User: The target is a bacterial DUF4258 domain-containing protein, possibly a single domain of it, and the starting design is a 72-residue helical minibinder.

Target: MDIKKLRIAVKKENIEWRKHVFQRMLERNIDRADVKTVIMEGEMIENYEDDKLFPSALFFKVVNIRPLHTVVAFDKKQNKAYIITAYEPNLEMFESDYKTRKKK

Starting binder: MSKEELIREFLEEKEEELRDMFESAEEEGDSEEFLFLDTSILFREFARSQGEEPTEEDKISFYREVMELLSQ

Modelled complex:
Amino acid sequence: MDIKKLRIAVKKENIEWRKHVFQRMLERNIDRADVKTVIMEGEMIENYEDDKLFPSALFFKVVNIRPLHTVVAFDKKQNKAYIITAYEPNLEMFESDYKTRKKK
Amino acid sequence: MSKEELIREFLEEKEEELRDMFESAEEEGDSEEFLFLDTSILFREFARSQGEEPTEEDKISFYREVMELLSQ
């Protein structure tokens, strides 16, 4: 993931807020500002350069005492970010750092 | 957990989200490649929550199952 280009695109509001993603965000009480904060200020904890259409990445940040994850795909040619999913990680799936996946 | 069980469990848990995703893709005219990216990422997130690492073959199989399910 080209984090610098991604963050420039997010700052310019070149973000695709797809309907089905927004519906899940509402159910999870995650707003657009939360997602932008996670991308702009968070840590990239997983990087998927080999995802087929666009590279994707998982970002983490604690926002207002809530640990939040955001998965974003980035079209570098059009400088457009696609929000794939956003959720609050739980400790059944992640270690206490919210960054390391538990092994089953 | 077998690949078939993992796919079935994800479909049962996430059917509404997957239907919403396909409805949105149809409304927006999203490409099949983008829809595959969407489904593959969601499946990977779920598979990893179950301690499984999906292969590319697993993602393709999942995508086919989703397409078949939602075409009914």

Where is the site?

Reply: It spans a helical stretch of the target around His20 and Arg24, strands carrying Tyr48, Val71 and Ile84, and loops bearing Arg18, Asp51, Leu53, Phe54 and Arg101. The binder's first two helices lie against it. All structures and outcomes here are computed, not measured.

User: What does the replacement L37M do? In the binder's second helix, Leu37 rests against the target's Asp51 and Phe54.

Reply: The design comes out ahead in the prediction and is carried forward. Met37 keeps the target's Phe54 and reaches Leu53 and Ala73, so a longer, flexible side chain probably fits this hydrophobic patch better.

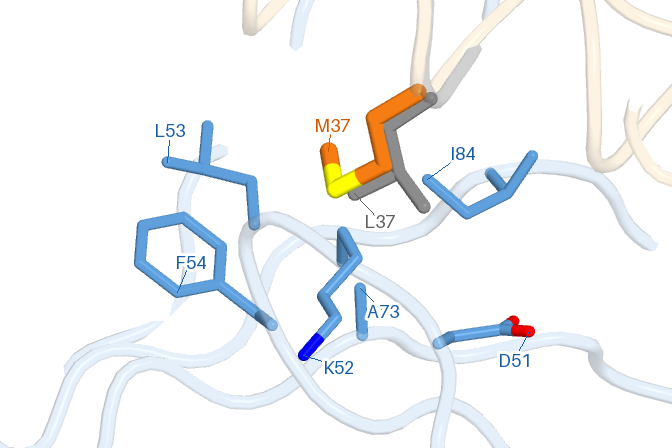
L37M beside the target's Leu53, Phe54 and Ala73, with the old side chain gray, the new one orange and target residues blue. Each close-up shows one of several predicted models, with close polar atoms joined by dashes; the text counts only contacts that most of the models share.

User: What about F34M with R48L, in the same helix? Phe34 touches the target's Arg18, Leu53, Phe54 and Tyr82. Arg48 bonds to the target's Glu46 and Tyr48 but lies against its positive Arg101.

Reply: This ranks better and becomes the best design so far. Met34 retains the target's Leu53 and Tyr82, while Leu48 leans on Arg101. Relief of charge repulsion may help, though neither replacement is tested alone.

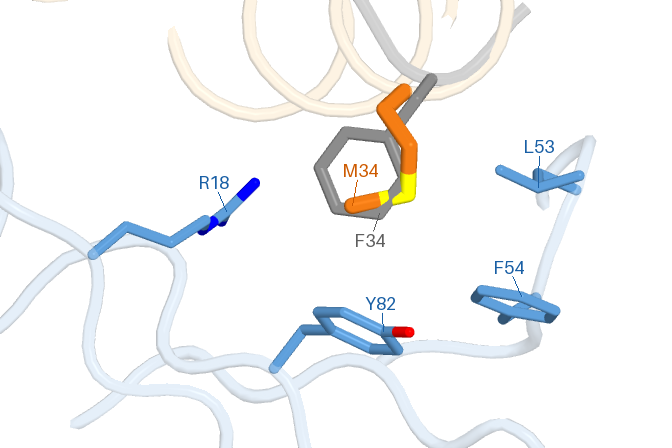
F34M with the target's Arg18, Leu53, Phe54 and Tyr82.

User: In the first helix, Met21 lies against the target's His20. How does M21Y fare?

Reply: It underperforms in silico. Tyr21 still touches that histidine, while the binder's Leu42 loses the target's Ile84. The rigid ring may shift how the binder sits.

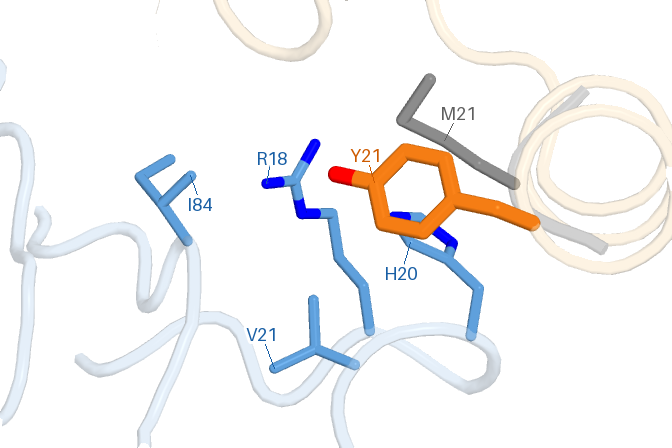
M21Y near the target's His20.

User: And S24A with I41T? Ser24, in the first helix, grazes the target's Lys19 and His20; Ile41, in the second, contacts its Ile84.

Reply: The pair comes out behind in the prediction. Ala24 settles against the target's Lys19 and His20, and Thr41 against Val71 and Ile84. However, the binder's Met37 and Leu42 lose some packing, which may outweigh those gains.

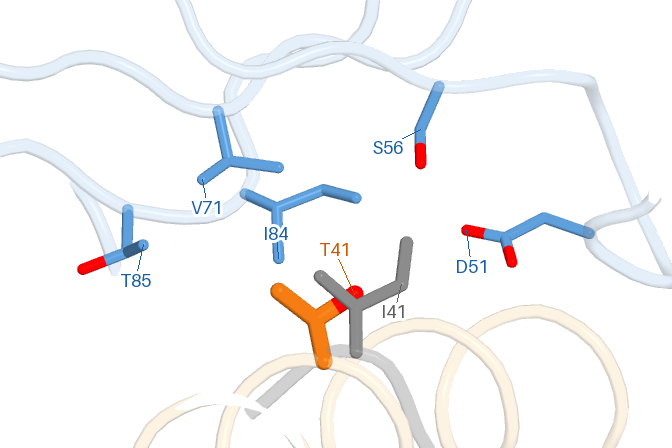
I41T with the target's Val71, Ile84 and Thr85.

User: What of Q50M with K59L? Gln50, in the second helix, brushes the target's Lys104, and Lys59, in the third, brushes its Asp51.

Reply: They rank worse. Neither new residue holds a steady target contact, so they may add hydrophobic surface with nothing to bury it against.

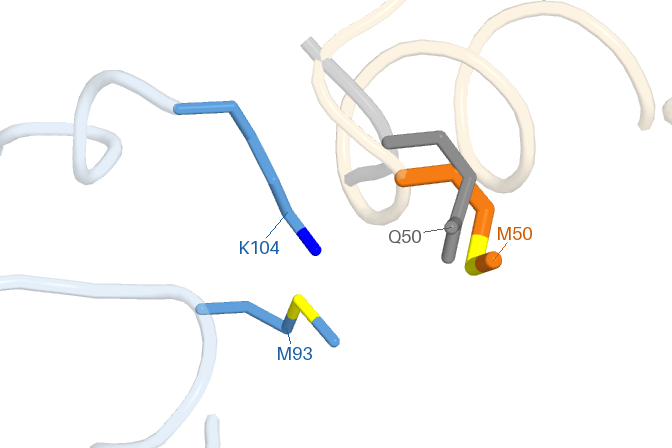
Q50M with the target's Met93 and Lys104.

User: The binder's Arg44, in the second helix, lies on the target's Tyr48, forms a salt bridge with Asp51 and hydrogen-bonds to Ser56. What happens with R44L?

Reply: It is computed to be strongly unfavorable, and the binder can no longer be placed reliably. Leucine offers neither charge nor side-chain hydrogen bonds, suggesting that arginine's polar links anchor the complex.

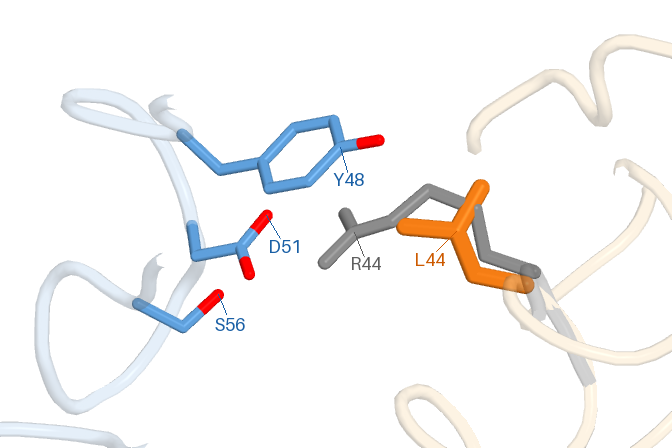
R44L laid onto the earlier design's pose, with the target's Tyr48, Asp51 and Ser56.

User: Suppose I41T is paired with D30E. Ile41 contacts the target's Ile84, and Asp30, in the loop between the first two helices, only just reaches its Arg18.

Reply: This outperforms the best design so far in silico, and both replacements are kept. Glu30 forms a salt bridge with the target's Arg18, plausibly through its extra length, and Thr41 touches Val71 and Ile84. Since I41T also appears in a losing pair, its own contribution is unclear.

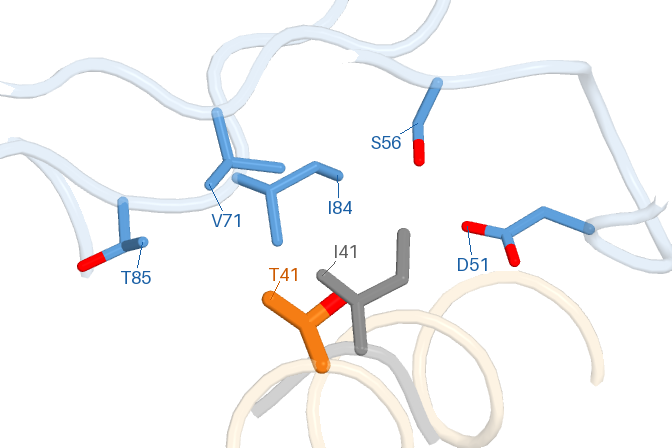
I41T among the target's Val71, Ile84 and Thr85.

User: Leu42, in the second helix, now has no steady target contact. What does L42H do?

Reply: The design ranks far worse. His42 only skims the target's Ile84 and Thr85, and the contacts hardly explain so large a drop. A polar ring may disturb the binder's own packing.

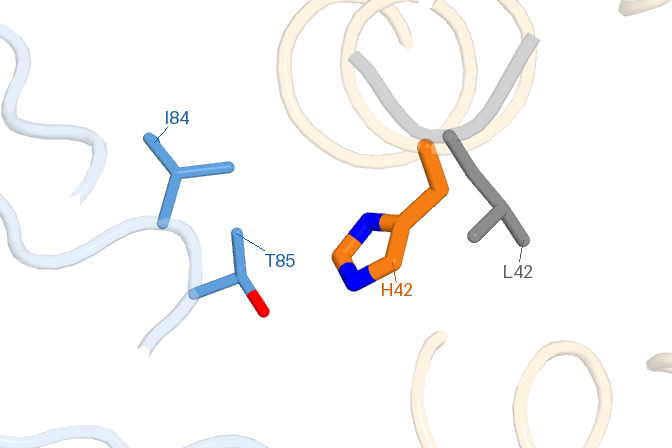
L42H near the target's Ile84 and Thr85.

User: How about S24A with S40R? Ser24 now touches the target's His20 and hydrogen-bonds to its backbone. Ser40, in the second helix, has no lasting target partner.

Reply: They come out far behind in the prediction. Arg40 gains a salt bridge with the target's Asp51, while Ala24 touches Lys19 and His20 without the hydrogen bond. That loss, or crowding near the binder's Arg44, could be responsible.

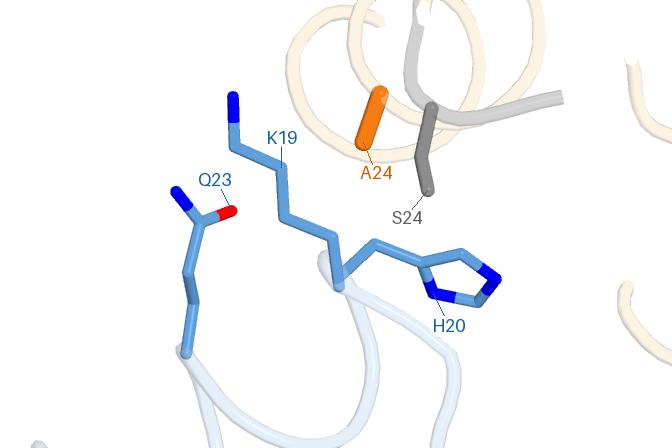
S24A with the target's Lys19, His20 and Gln23.

User: And L42H with E56L? Leu42 lacks a steady target contact, and Glu56, in the third helix, grazes the target's Lys52.

Reply: This underperforms badly in silico. His42 again skims the target's Ile84 and Thr85, and Leu56 finds no partner. L42H alone causes a large drop, so little can be inferred about E56L.

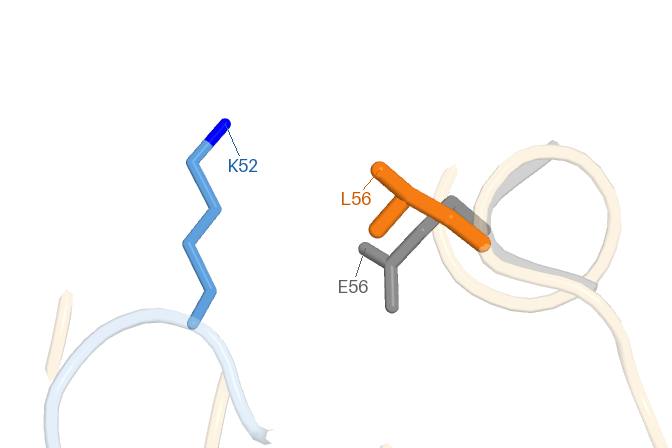
E56L near the target's Lys52.

User: What about S31D with S49L? The loop residue Ser31 brushes the target's Leu53, and Ser49, in the second helix, touches its Met93.

Reply: The combination is computed to be very unfavorable. Asp31 has no steady target contact, and Leu49 stays on the target's Met93. Salt bridges along the first helix rearrange, but the cause is unclear.

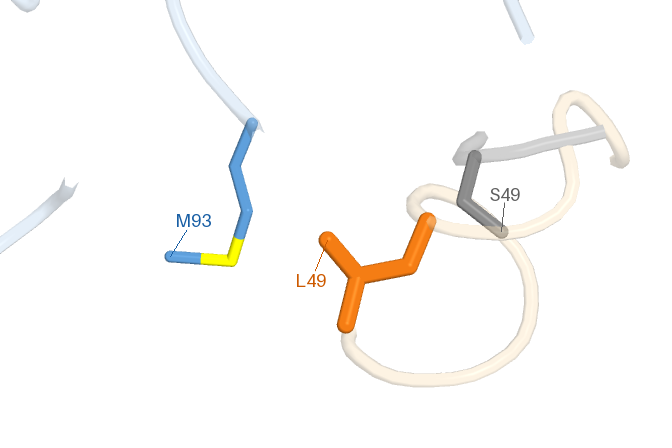
S49L with the target's Met93.

User: How does S24A do with M67Y? Ser24 bonds to the backbone of the target's His20, while Met67, in the third helix, makes no steady target contact.

Reply: It ranks much worse. Ala24 keeps touching the target's His20 but loses the hydrogen bond, and Tyr67 stays off the interface. Every design containing S24A falls behind, which hints that the hydroxyl matters, though another replacement always accompanies it.

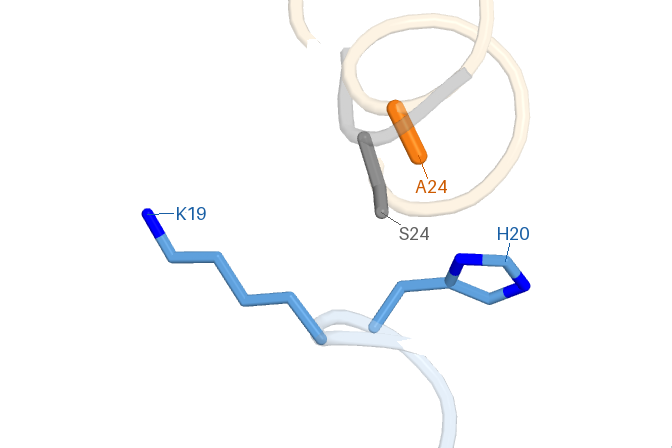
S24A beside the target's Lys19 and His20.

User: The binder's Glu45, in the second helix, forms a salt bridge with the target's Arg101. What follows from E45L?

Reply: The design comes out behind in the prediction. Leu45 lies against the target's Tyr48 and Val71, but that packing apparently fails to repay the lost charge pair.

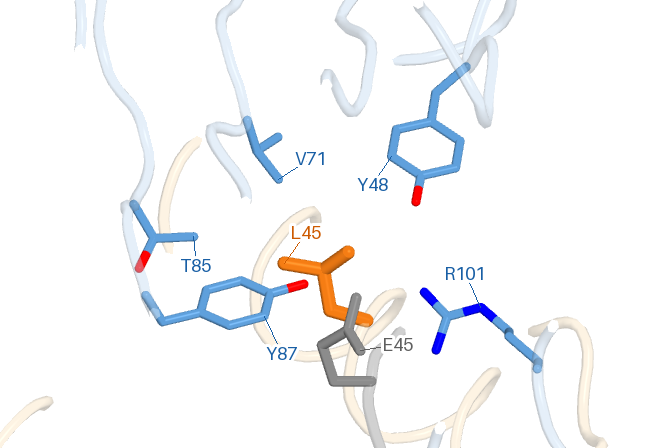
E45L with the target's Tyr48, Val71 and Arg101.

User: And D38S with S61L? Asp38, in the second helix, makes a salt bridge with the target's Arg18 and a hydrogen bond to His20. Ser61, in the third, has no steady target contact.

Reply: Together they underperform by a wide margin in silico. Ser38 keeps only a hydrogen bond to the target's Arg18, and Leu61 gains no partner. Either the missing charge or a disturbed third helix could contribute.

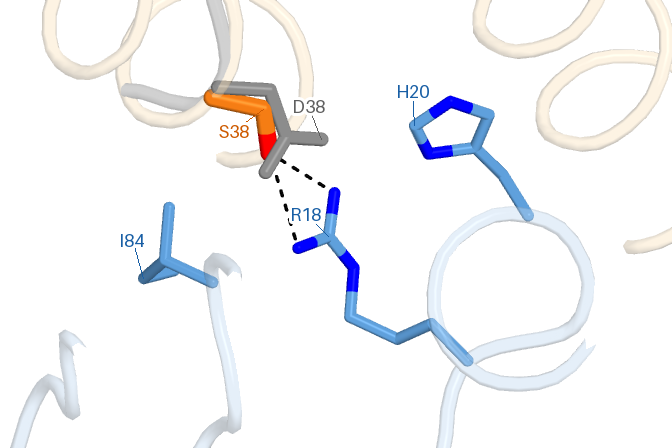
D38S with the target's Arg18 and His20.

User: What if D38S accompanies E45L? Asp38 pairs with the target's Arg18 and His20, and Glu45 with its Arg101.

Reply: That ranks worse, as E45L does alone. Ser38 hydrogen-bonds to the target's Arg18, and Leu45 touches Tyr48 and Val71. Both salt bridges vanish without a large drop, so D38S may not account for the whole loss seen with S61L.

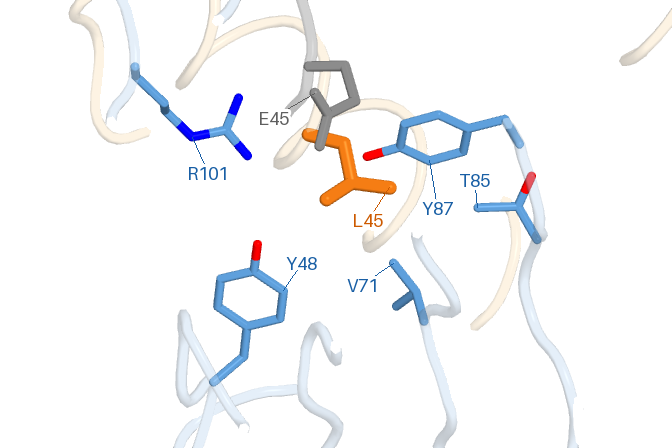
E45L near the target's Tyr48, Val71 and Arg101.

User: What about E33G with E45Q? Glu33, early in the second helix, rests on the target's Leu53, and Glu45 pairs with its Arg101.

Reply: The prediction puts this far behind. Gly33 scarcely reaches the target's Leu53, while Gln45 hydrogen-bonds to Tyr48 and Arg101 and touches Val71. Glycine may loosen the helix and glutamine lacks the charge, but their effects cannot be separated.

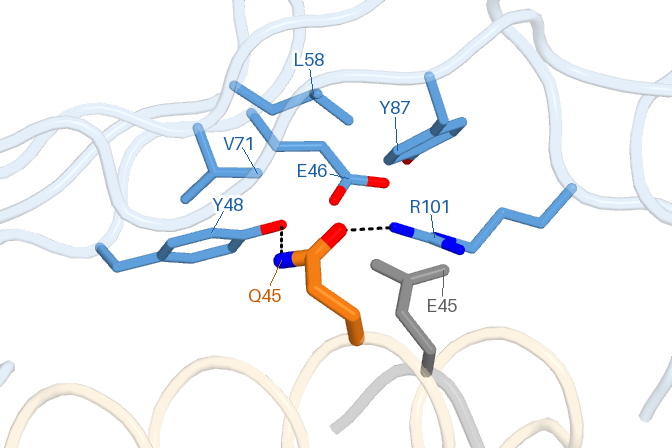
E45Q with the target's Tyr48, Val71 and Arg101.

User: And R44Y with E45K? Arg44 lies on the target's Tyr48 and pairs with Asp51, while Glu45 pairs with Arg101.

Reply: This is computed to be highly unfavorable, with no dependable placement of the binder. Tyrosine cannot replace the salt bridge to the target's Asp51, and lysine would probably repel its Arg101.

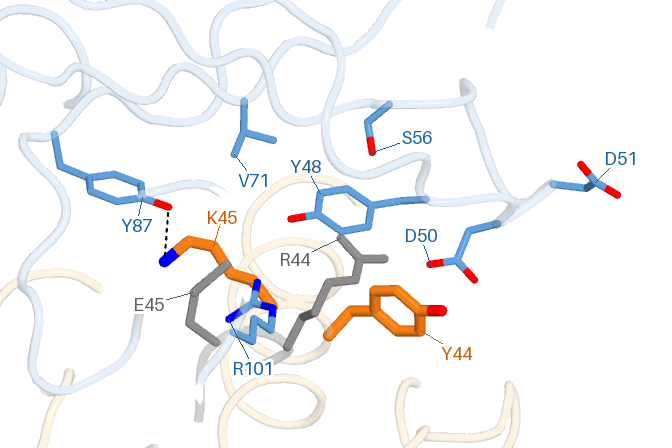
R44Y and E45K with the target's Tyr48, Asp51 and Arg101.

User: Which design is best overall?

Reply: The one carrying D30E, F34M, L37M, I41T and R48L. It ranks far better than the start, and its interface is predicted with confidence.

Final binder: MSKEELIREFLEEKEEELRDMFESAEEEGESEEMLFMDTSTLFREFALSQGEEPTEEDKISFYREVMELLSQ

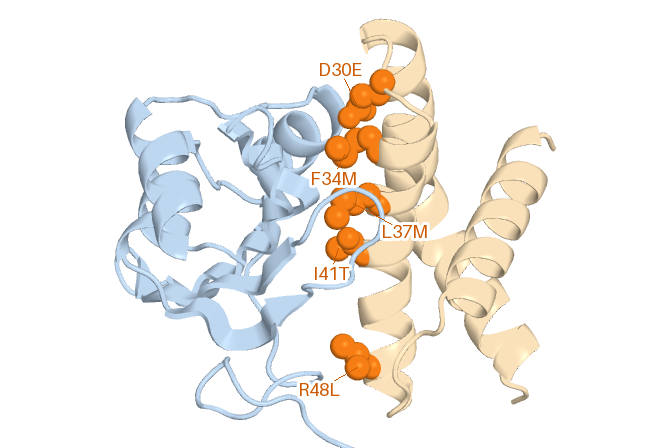
The whole final complex, with the target pale blue, the binder pale orange and side chains that differ from the start as orange spheres.

User: So what does this target want from a binder?

Reply: The predictions favor a second helix with a hydrophobic center flanked by complementary charges. Methionine at binder position 37 suits the target's Leu53, Phe54 and Ala73. The binder's Met34 shares that patch, Thr41 meets the target's Val71 and Ile84, and Leu48 meets its Arg101, although these arrive only in paired replacements.

Among charged positions, the clearest preferences are arginine at 44, facing the target's Asp51 and Tyr48, and glutamate at 45, facing its Arg101. With less certainty, the predictions favor acids at 30 and 38 around the target's Arg18, and serine at 24 beside its His20. In the first helix, the binder's Glu17, Asp20 and Glu27 pair with the target's Arg28, Arg24 and Lys19, but go untested.

The predictions argue against removing the charges at 44 and 45, and against tyrosine at 21 or histidine at 42. Designs that add hydrophobic side chains with no target partner also fall behind, and a new contact does not by itself mean stronger predicted binding.